The surface this binder covers is an acidic patch on a Barstar family protein from Actinomycetes. Part of it is helical, with aspartates and a glutamate set among alanines and a leucine. The rest is mostly a neighbouring loop that carries a tryptophan.

The target sequence: MKRFDGNASVRALVARARAAGRVVRIVEGGVDKHSSLVAFAEGLALPEWFGLNLDALNDALRDLADEQGREIELVWDRVGRLHENDPKAYGAILAVLLDIEAERDDLQITVVDR

The binder is a nanobody of 122 residues, starting as: DVQLVESGGGSVQAGGSLRLSCAASGRTSSIKVMAWFRQAPGKEREFVVAINRKYGTTSYADSVKGRFTISVDNAKDTVYLQMNSLKPEDTAVYYCAARSSLYGPIERMDYWGLGTQVTVSS

Predicted structure:
């Protein structure tokens, strides 16, 4: 997992990932668990039946990776508010992302803490 | 190699109720979402409702919210659509649909039934 702060250029990170042959998906952090899961649903174009819980996020990300057929870089951007205001939700979501990344060769996680 | 069979269609007066069923068979363990679509004569097929089999979460088209209720019996691999306060504009062929992925646009389904006719007369 790659981690960056407010000094990073997300445009540059995206450009580098695409140059490496990856499909890039960008999701912004929320202010709490619920709003962050809504942001994942919106950023990944998931239908309303997604489930809005951590297990459903895990299932949906694995389905995304299976269907894409290419290497994916998931950029979790603007997580600063979540990290500061709800560190338990931040940690729980991050753990889901890391578990998926550790189990798969086709999904990479980049976190931008800004 | 999932098959979907709808039943329960028919004719009813406006304000009435119907309950549709859709039984899935075959490799049903891979199905994550079951849904109903409908198509009125001369119109495009439209989304009605979907349910995530595992979490029970739903999405309804605005035109049916509060009148239609989806439920699932996972032991029977069957989904139900309770349709109340029916209106003539609900007249359509109702299709059961299913998919094995949570990802993707709402209209993308892997499996479709043959449909059951619902007719609502004024």
């Amino acid at each position: 997992m790659k981690r960056f702060d407010g000094n990073a250029s997300v445009r540059a990170l995206v450009a580098r990932a695409r140059a490496a042959g990856r499909v890039v998906r960008i999701v912004e952090g929320g202010v709490d668990k619920h709003s962050s899961l809504v942001a994942f649903a919106e950023g990944l174009a998931l239908p309303e039946w997604f489930g809005l819980n951590l297990d459903a996020l895990n299932d949906a990300l694995r389905d995304l990776a299976d269907e894409q057929g290419r290497e994916i870089e998931l950029v979790w951007d603007r997580v600063g508010r979540l990290h500061e205001n709800d560190p338990k939700a931040y940690g729980a979501i991050l753990a889901v992302l890391l578990d998926i990344e550790a189990e798969r060769d086709d999904l990479q996680i980049t976190v931008v803490d800004r | 190699d999932v098959q979907l069979v709808e039943s329960g269609g028919g004719s009813v007066q406006a304000g009435g109720s119907l309950r549709l069923s859709c039984a899935a068979s075959g490799r049903t363990s891979s199905i994550k979402v079951m849904a109903w679509f409908r198509q009125a004569p001369g119109k495009e097929r439209e989304f009605v409702v979907a349910i995530n089999r595992k979490y029970g979460t739903t999405s309804y088209a605005d035109s049916v919210k509060g009148r239609f209720t989806i439920s699932v019996d996972n032991a029977k691999d069957t989904v139900y659509l309770q349709m109340n306060s029916l209106k003539p504009e609900d007249t359509a062929v109702y299709y059961c649909a299913a998919r094995s992925s949570l990802y993707g646009p709402i209209e993308r389904m892997d499996y479709w039934g043959l449909g059951t006719q619902v007719t609502v007369s004024s």

Residues are numbered sequentially along each chain, without an antibody numbering scheme. All structures and effects described here come from computation, and none has been measured in an experiment.

At the start, binder residues V33, A50, T57, R99 and I106 gather around the target's W49. The binder's K32, K54 and R108 form salt bridges with target D63, D59 and E67, respectively, while its Y55, L102 and Y103 lie along the helical part. A script picks the mutations, and each trial is built on and compared with the best sequence so far, the working design.

Trial 1 applies L102F+G104K, and contact with the target is predicted to weaken. In the binder's CDR3 loop, L102 rests against target D59 and A60 and hydrogen bonds to D63 through its backbone, while G104 only grazes target A45 and P47. Both replacements add bulk, which may be hard to accommodate, but the variant cannot be placed reliably and neither mutation can be singled out.

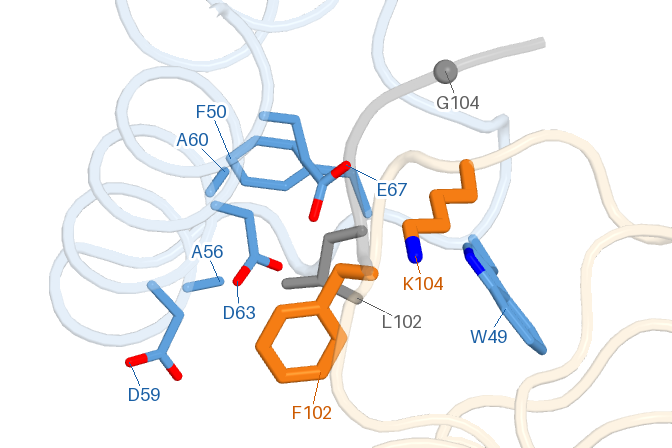
L102F+G104K near target D59, A60 and D63, with old side chains in gray, new ones in orange and target residues in blue. These views use one predicted model apiece and draw its polar contacts as dashes; the description keeps to bonds found in a majority of the models.

In trial 2, the Y103V change seems to help predicted binding a great deal. The CDR3 tyrosine hydrogen bonds to target R25 and leans on L46, L64 and E67. Valine gives up that bond, keeps the other contacts and adds target A60 and D63. Next door, the backbone of binder L102 gains a hydrogen bond to target W49. A compact, nonpolar side chain probably lets the loop settle against the helix better than a long ring does. Y103V joins the working design.

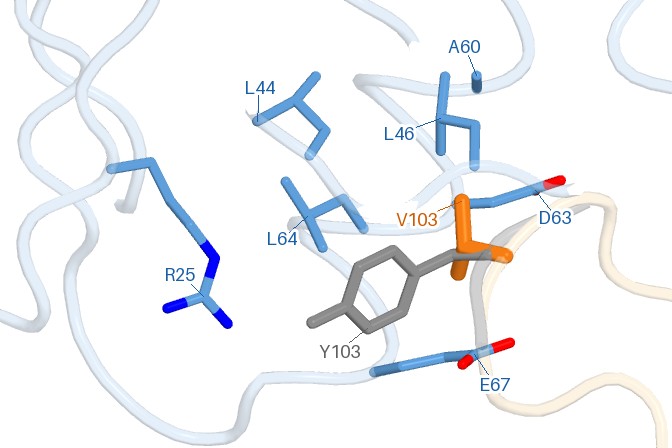
Y103V among target R25, L46, A60, D63, L64 and E67.

Carrying K32Y+Y55L in trial 3, the modelled complex appears far less stable than the working design. Binder K32 pairs with target D63, and binder Y55 lies across target N53, D55 and A56. The mutations remove a positive charge and a flat ring together. Either loss could matter, and there is no dependable structure to show what the replacements do.

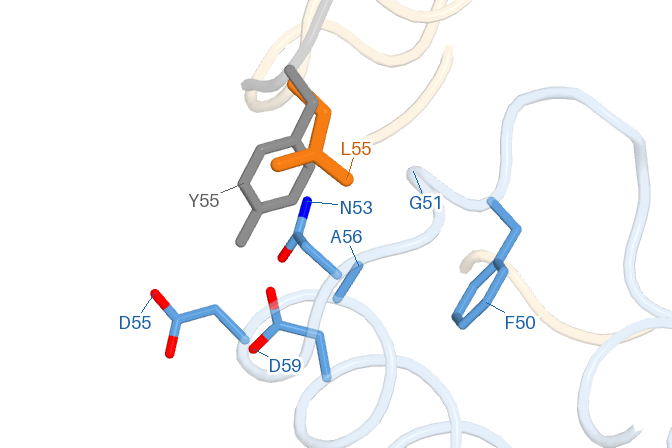
Y55L laid onto the earlier design's pose, beside target N53, D55 and A56.

Trial 4 puts S101K in the binder and produces looser predicted binding than the working design. Serine hydrogen bonds to target E67, whereas lysine lies against D63 and forms a salt bridge with D66. Binder S59 and L102 also pick up contacts with the target loop. A new salt bridge looks attractive on an acidic surface, but it apparently does not make up for what the small serine provides.

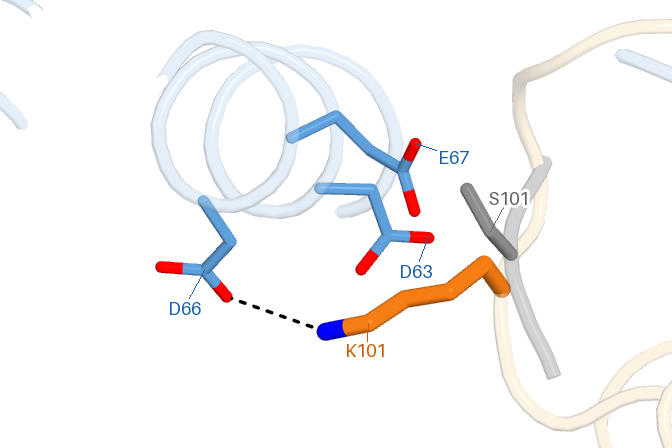
S101K with target D63, D66 and E67.

The model's verdict on T57Y, trial 5, is impaired binding. In CDR2, threonine touches target W49 and G51 and hydrogen bonds to the W49 backbone. Tyrosine keeps the packing but loses the bond, and binder Y55 slips away from target N53. The likely reason is reach: both side chains have a hydroxyl, but tyrosine holds it much farther out.

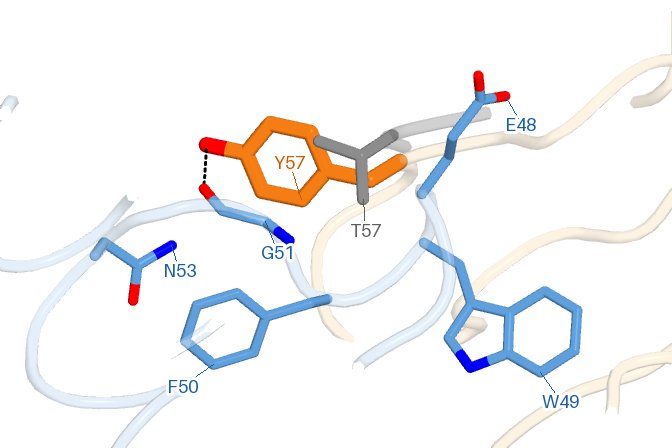
T57Y beside target W49, G51 and N53.

The bottom line on Y55I+I106Y, trial 6, is poorer predicted binding. Isoleucine at binder position 55 merely brushes target F50, G51 and N53, where tyrosine covers N53, D55 and A56, and binder L102 loses target A60. Meanwhile, the new Y106 keeps the contact with target W49, adds P47 and hydrogen bonds to the E48 backbone. The contacts cast suspicion on position 55, though this pair alone cannot settle it.

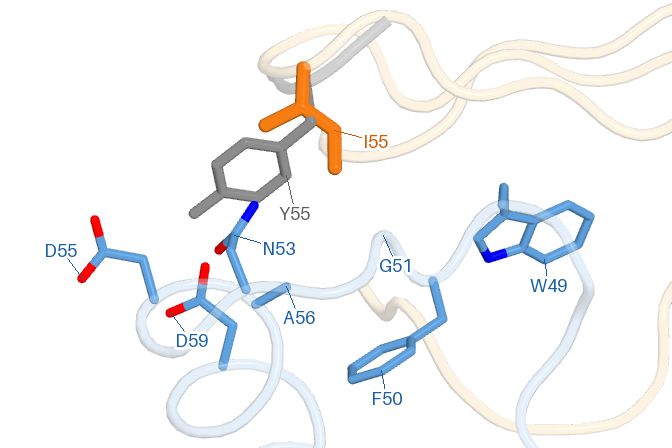
Y55I near target F50, G51, N53, D55 and A56.

When V33L+S59M is applied in trial 7, contact with the target is expected to weaken sharply. Leucine still meets target W49, and methionine trades serine's hydrogen bond to target E48 for packing against E48 and W49. Over in CDR3, R99 loses target W49, and L102 loses target D59 and A60. Two larger side chains around the tryptophan may be nudging the rest of the binder out of place.

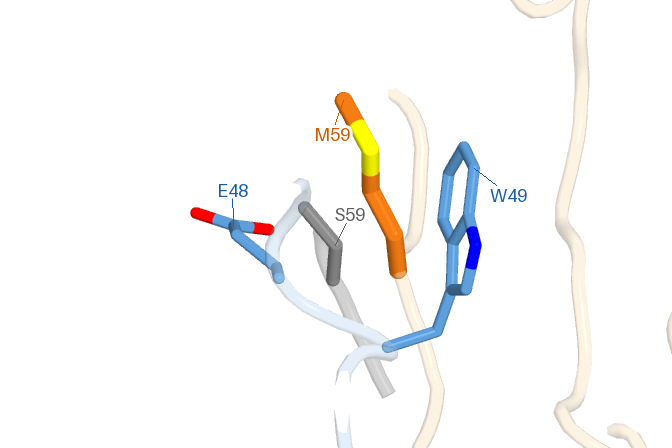
S59M beside target E48 and W49.

The V33A change in trial 8 seems to hurt predicted binding. Alanine, like valine, touches target W49, but its surroundings shift. Binder L102 swaps its backbone hydrogen bond to W49 for packing, binder V103 loses target A60, and binder N52 gains a bond to the target's F50 backbone. This CDR1 position may need more bulk than a methyl group to keep the tryptophan well seated.

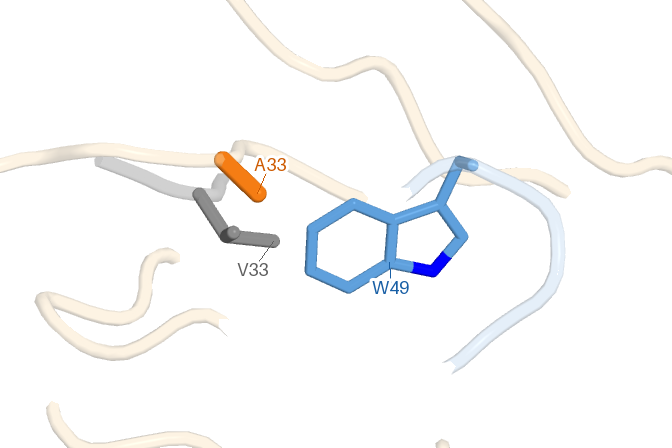
V33A next to target W49.

With Y55N+V103I in trial 9, the computed complex appears much less stable than the working design. The mutations remove the ring that covers target N53, D55 and A56, and enlarge the valine nestled among target L46, A60, D63, L64 and E67. Lost packing and crowding are both plausible, but the variant's placement is too uncertain to tell them apart.

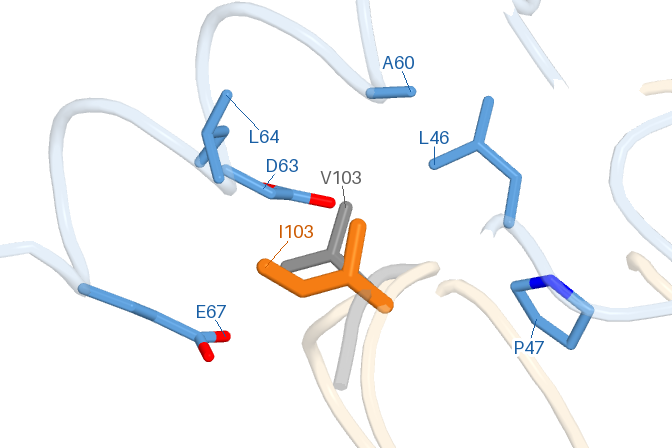
V103I among target L46, A60, D63 and L64.

In trial 10, S101G produces far looser predicted binding than the working design. Glycine has no side chain to take over serine's hydrogen bond to target E67, and no trustworthy bound arrangement emerges. It may also make CDR3 floppier. Since lysine falls short here too, the link to E67 looks worth preserving.

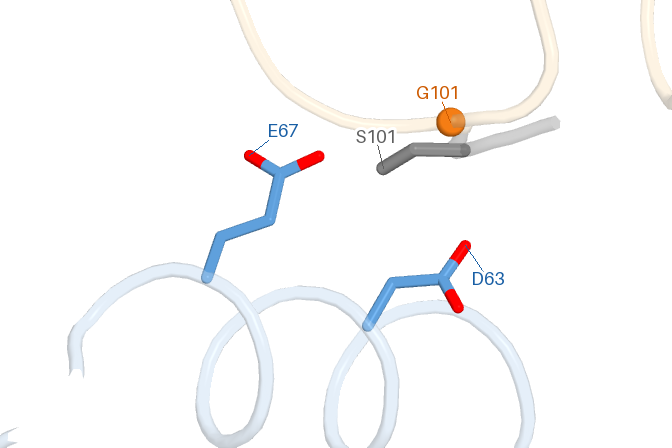
S101G near target D63 and E67.

For Y55E+S59V, trial 11, the model points to impaired binding. Glutamate hydrogen bonds to target N53 but gives up tyrosine's packing, and it brings a negative charge to an already acidic area. Valine touches target E48 and W49 without serine's hydrogen bond to E48. Binder N52, T57 and L102 also lose packing against target W49, G51 and A60, respectively, so the losses extend beyond the two mutated sites.

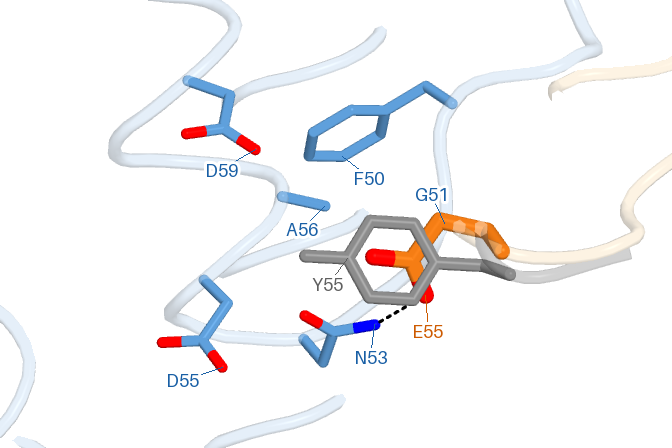
Y55E with target N53, D55, A56 and D59.

Trial 12, L102F+V103L, comes down to much poorer predicted binding. In the working design, these adjacent binder residues fit against the target helix around A60, and the backbone of L102 bonds to target W49 and D63. Enlarging both may spoil that fit, although the variant yields no reliable structure in which to check.

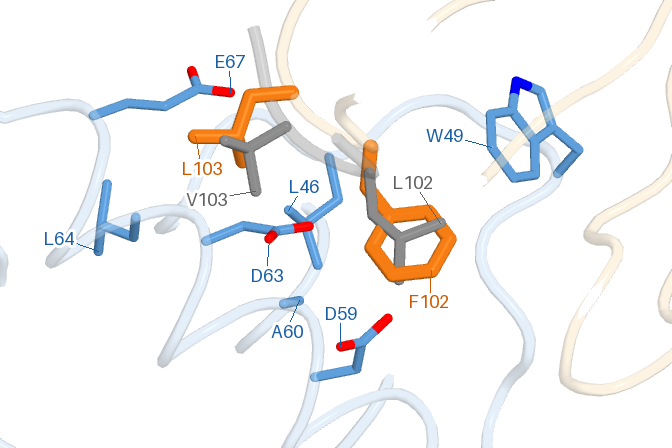
L102F+V103L near target W49, A60, D63 and L64.

When V33I+L102E is applied in trial 13, contact with the target is predicted to strengthen. Isoleucine keeps valine's contact with target W49, with one more carbon and the same branching near the backbone. Glutamate preserves the backbone hydrogen bonds to target W49 and D63, but loses leucine's packing and sits close to the like charges of D59 and D63. Elsewhere, binder Y55 gains contact with target G51 and a bond to the D55 backbone, while binder N52 stops packing against W49.

The contacts do not fully explain this result, since neighbouring negative charges should repel. A better fit at binder positions 33 and 55 might outweigh that cost, but neither mutation can take the credit alone. Both join Y103V in the working design.

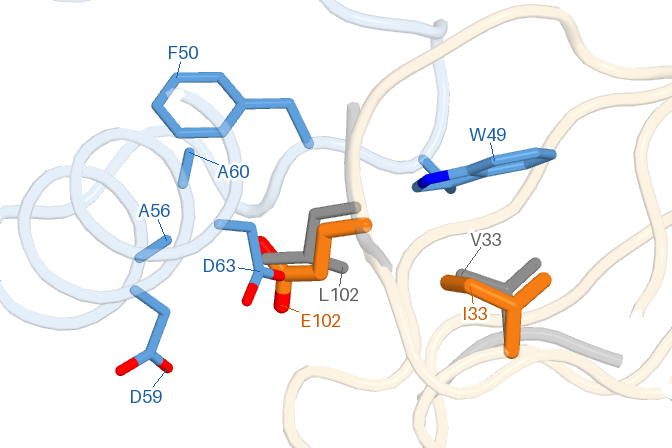
V33I+L102E with target W49, D59, A60 and D63.

Carrying T57L+R99M in trial 14, the modelled complex appears far less stable than the working design. Both original residues touch target W49, and T57 also hydrogen bonds to its backbone, which a leucine side chain cannot do. The variant finds no convincing position on the target, so the cause stays open, but simply making the tryptophan's neighbours greasier does not seem to pay.

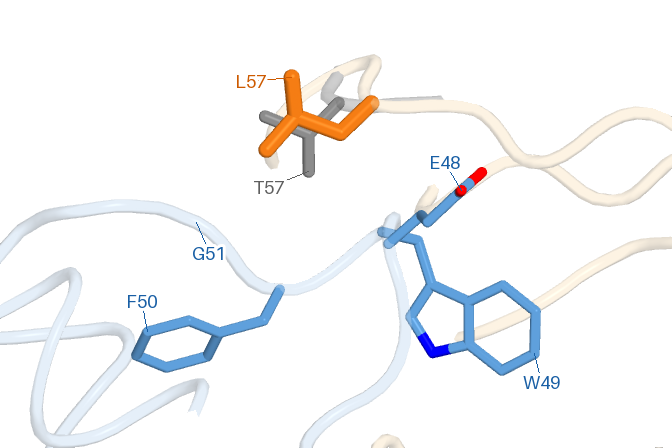
T57L beside target E48, W49, F50 and G51.

Trial 15 puts S101R+G104R in the binder and produces much looser predicted binding. Long, charged side chains replace the serine that bonds to target E67 and the glycine that skims target P47. Their new contacts cannot be assigned with confidence. Arginine complements the target's charge, so size or loop shape is the likelier problem.

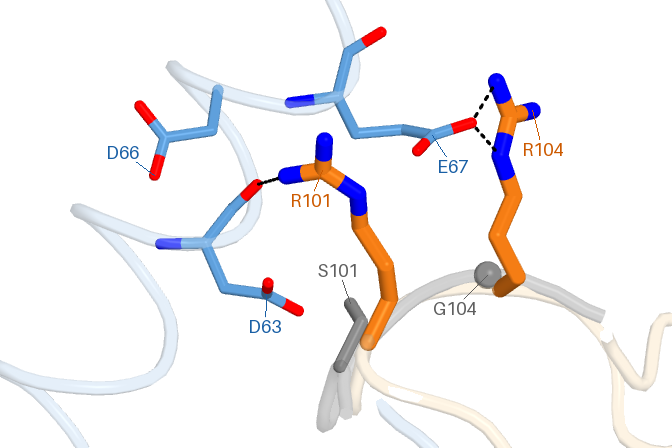
S101R+G104R near target D63, D66 and E67.

The model's reading of I106Y, trial 16, is essentially unaltered binding. Isoleucine touches target W49, and tyrosine adds P47 and a hydrogen bond to the E48 backbone. Binder S59 and V103 also gain packing against target E48 and L64, respectively. The extra contacts bring no clear benefit, so the working design keeps I106. This also suggests that Y55I is the costly half of trial 6, although the surrounding sequence differs.

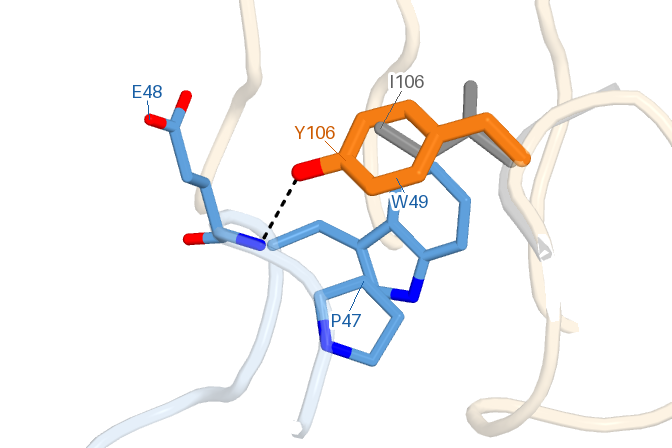
I106Y with target P47, E48 and W49.

The bottom line on K32N+T58R, trial 17, is poorer predicted binding. Asparagine drops lysine's salt bridge to target D63 and makes no lasting contact in return. At binder position 58, threonine hardly reaches target E48 and W49, and arginine only brushes E48. Binder E102 is no longer close to D63, which should ease repulsion, so the lost salt bridge is the likeliest cause, though it is not tested alone.

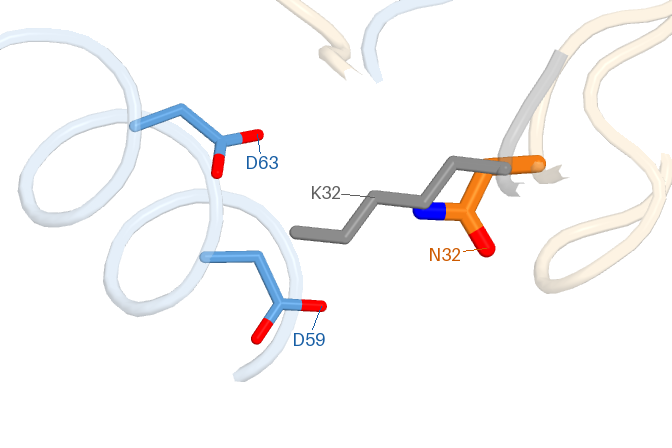
K32N near target D59 and D63.

The best design overall carries V33I+L102E+Y103V. It is predicted to bind far better than the starting nanobody, and its interface is modelled with confidence.

Its sequence: DVQLVESGGGSVQAGGSLRLSCAASGRTSSIKIMAWFRQAPGKEREFVVAINRKYGTTSYADSVKGRFTISVDNAKDTVYLQMNSLKPEDTAVYYCAARSSEVGPIERMDYWGLGTQVTVSS

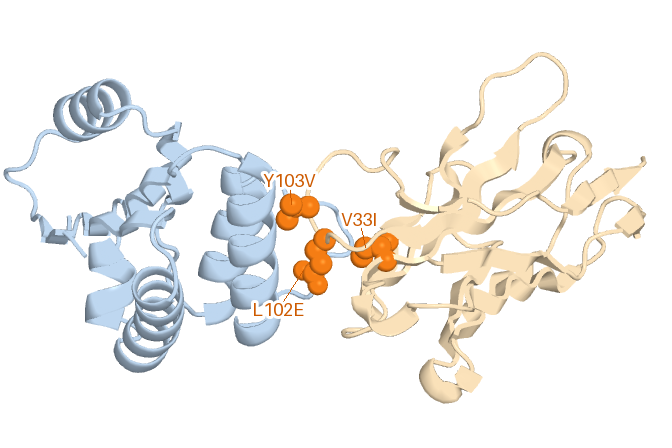
The whole final complex, with the target in pale blue, the binder in pale orange and the side chains that differ from the start as orange spheres.

So what does this target want from a binder? The predictions favor a close fit around target W49, built from binder I33, A50, T57, R99 and I106. A medium, branched side chain such as valine or isoleucine suits position 33, while position 106 accepts isoleucine or tyrosine. Short polar residues supply hydrogen bonds: binder N52 and T57 to the W49 backbone, S59 to target E48, and S101 to target E67.

Along the helical part, the predictions favor a compact valine at binder position 103, the clearest single gain, and a tyrosine at 55, although that ring is only ever replaced alongside another mutation. Binder K32, K54 and R108 provide positive charge opposite target D63, D59 and E67. Position 102 bonds through its backbone with either leucine or glutamate, so the glutamate is no evidence that the target prefers an acid there.

The predictions argue against trading away the small hydroxyl side chains at binder positions 57 and 101, shrinking position 33 to alanine, or loading positions 101 to 104 with bulky residues. Even on this acidic surface, they favor keeping the existing salt bridges and a snug fit over adding more lysine or arginine.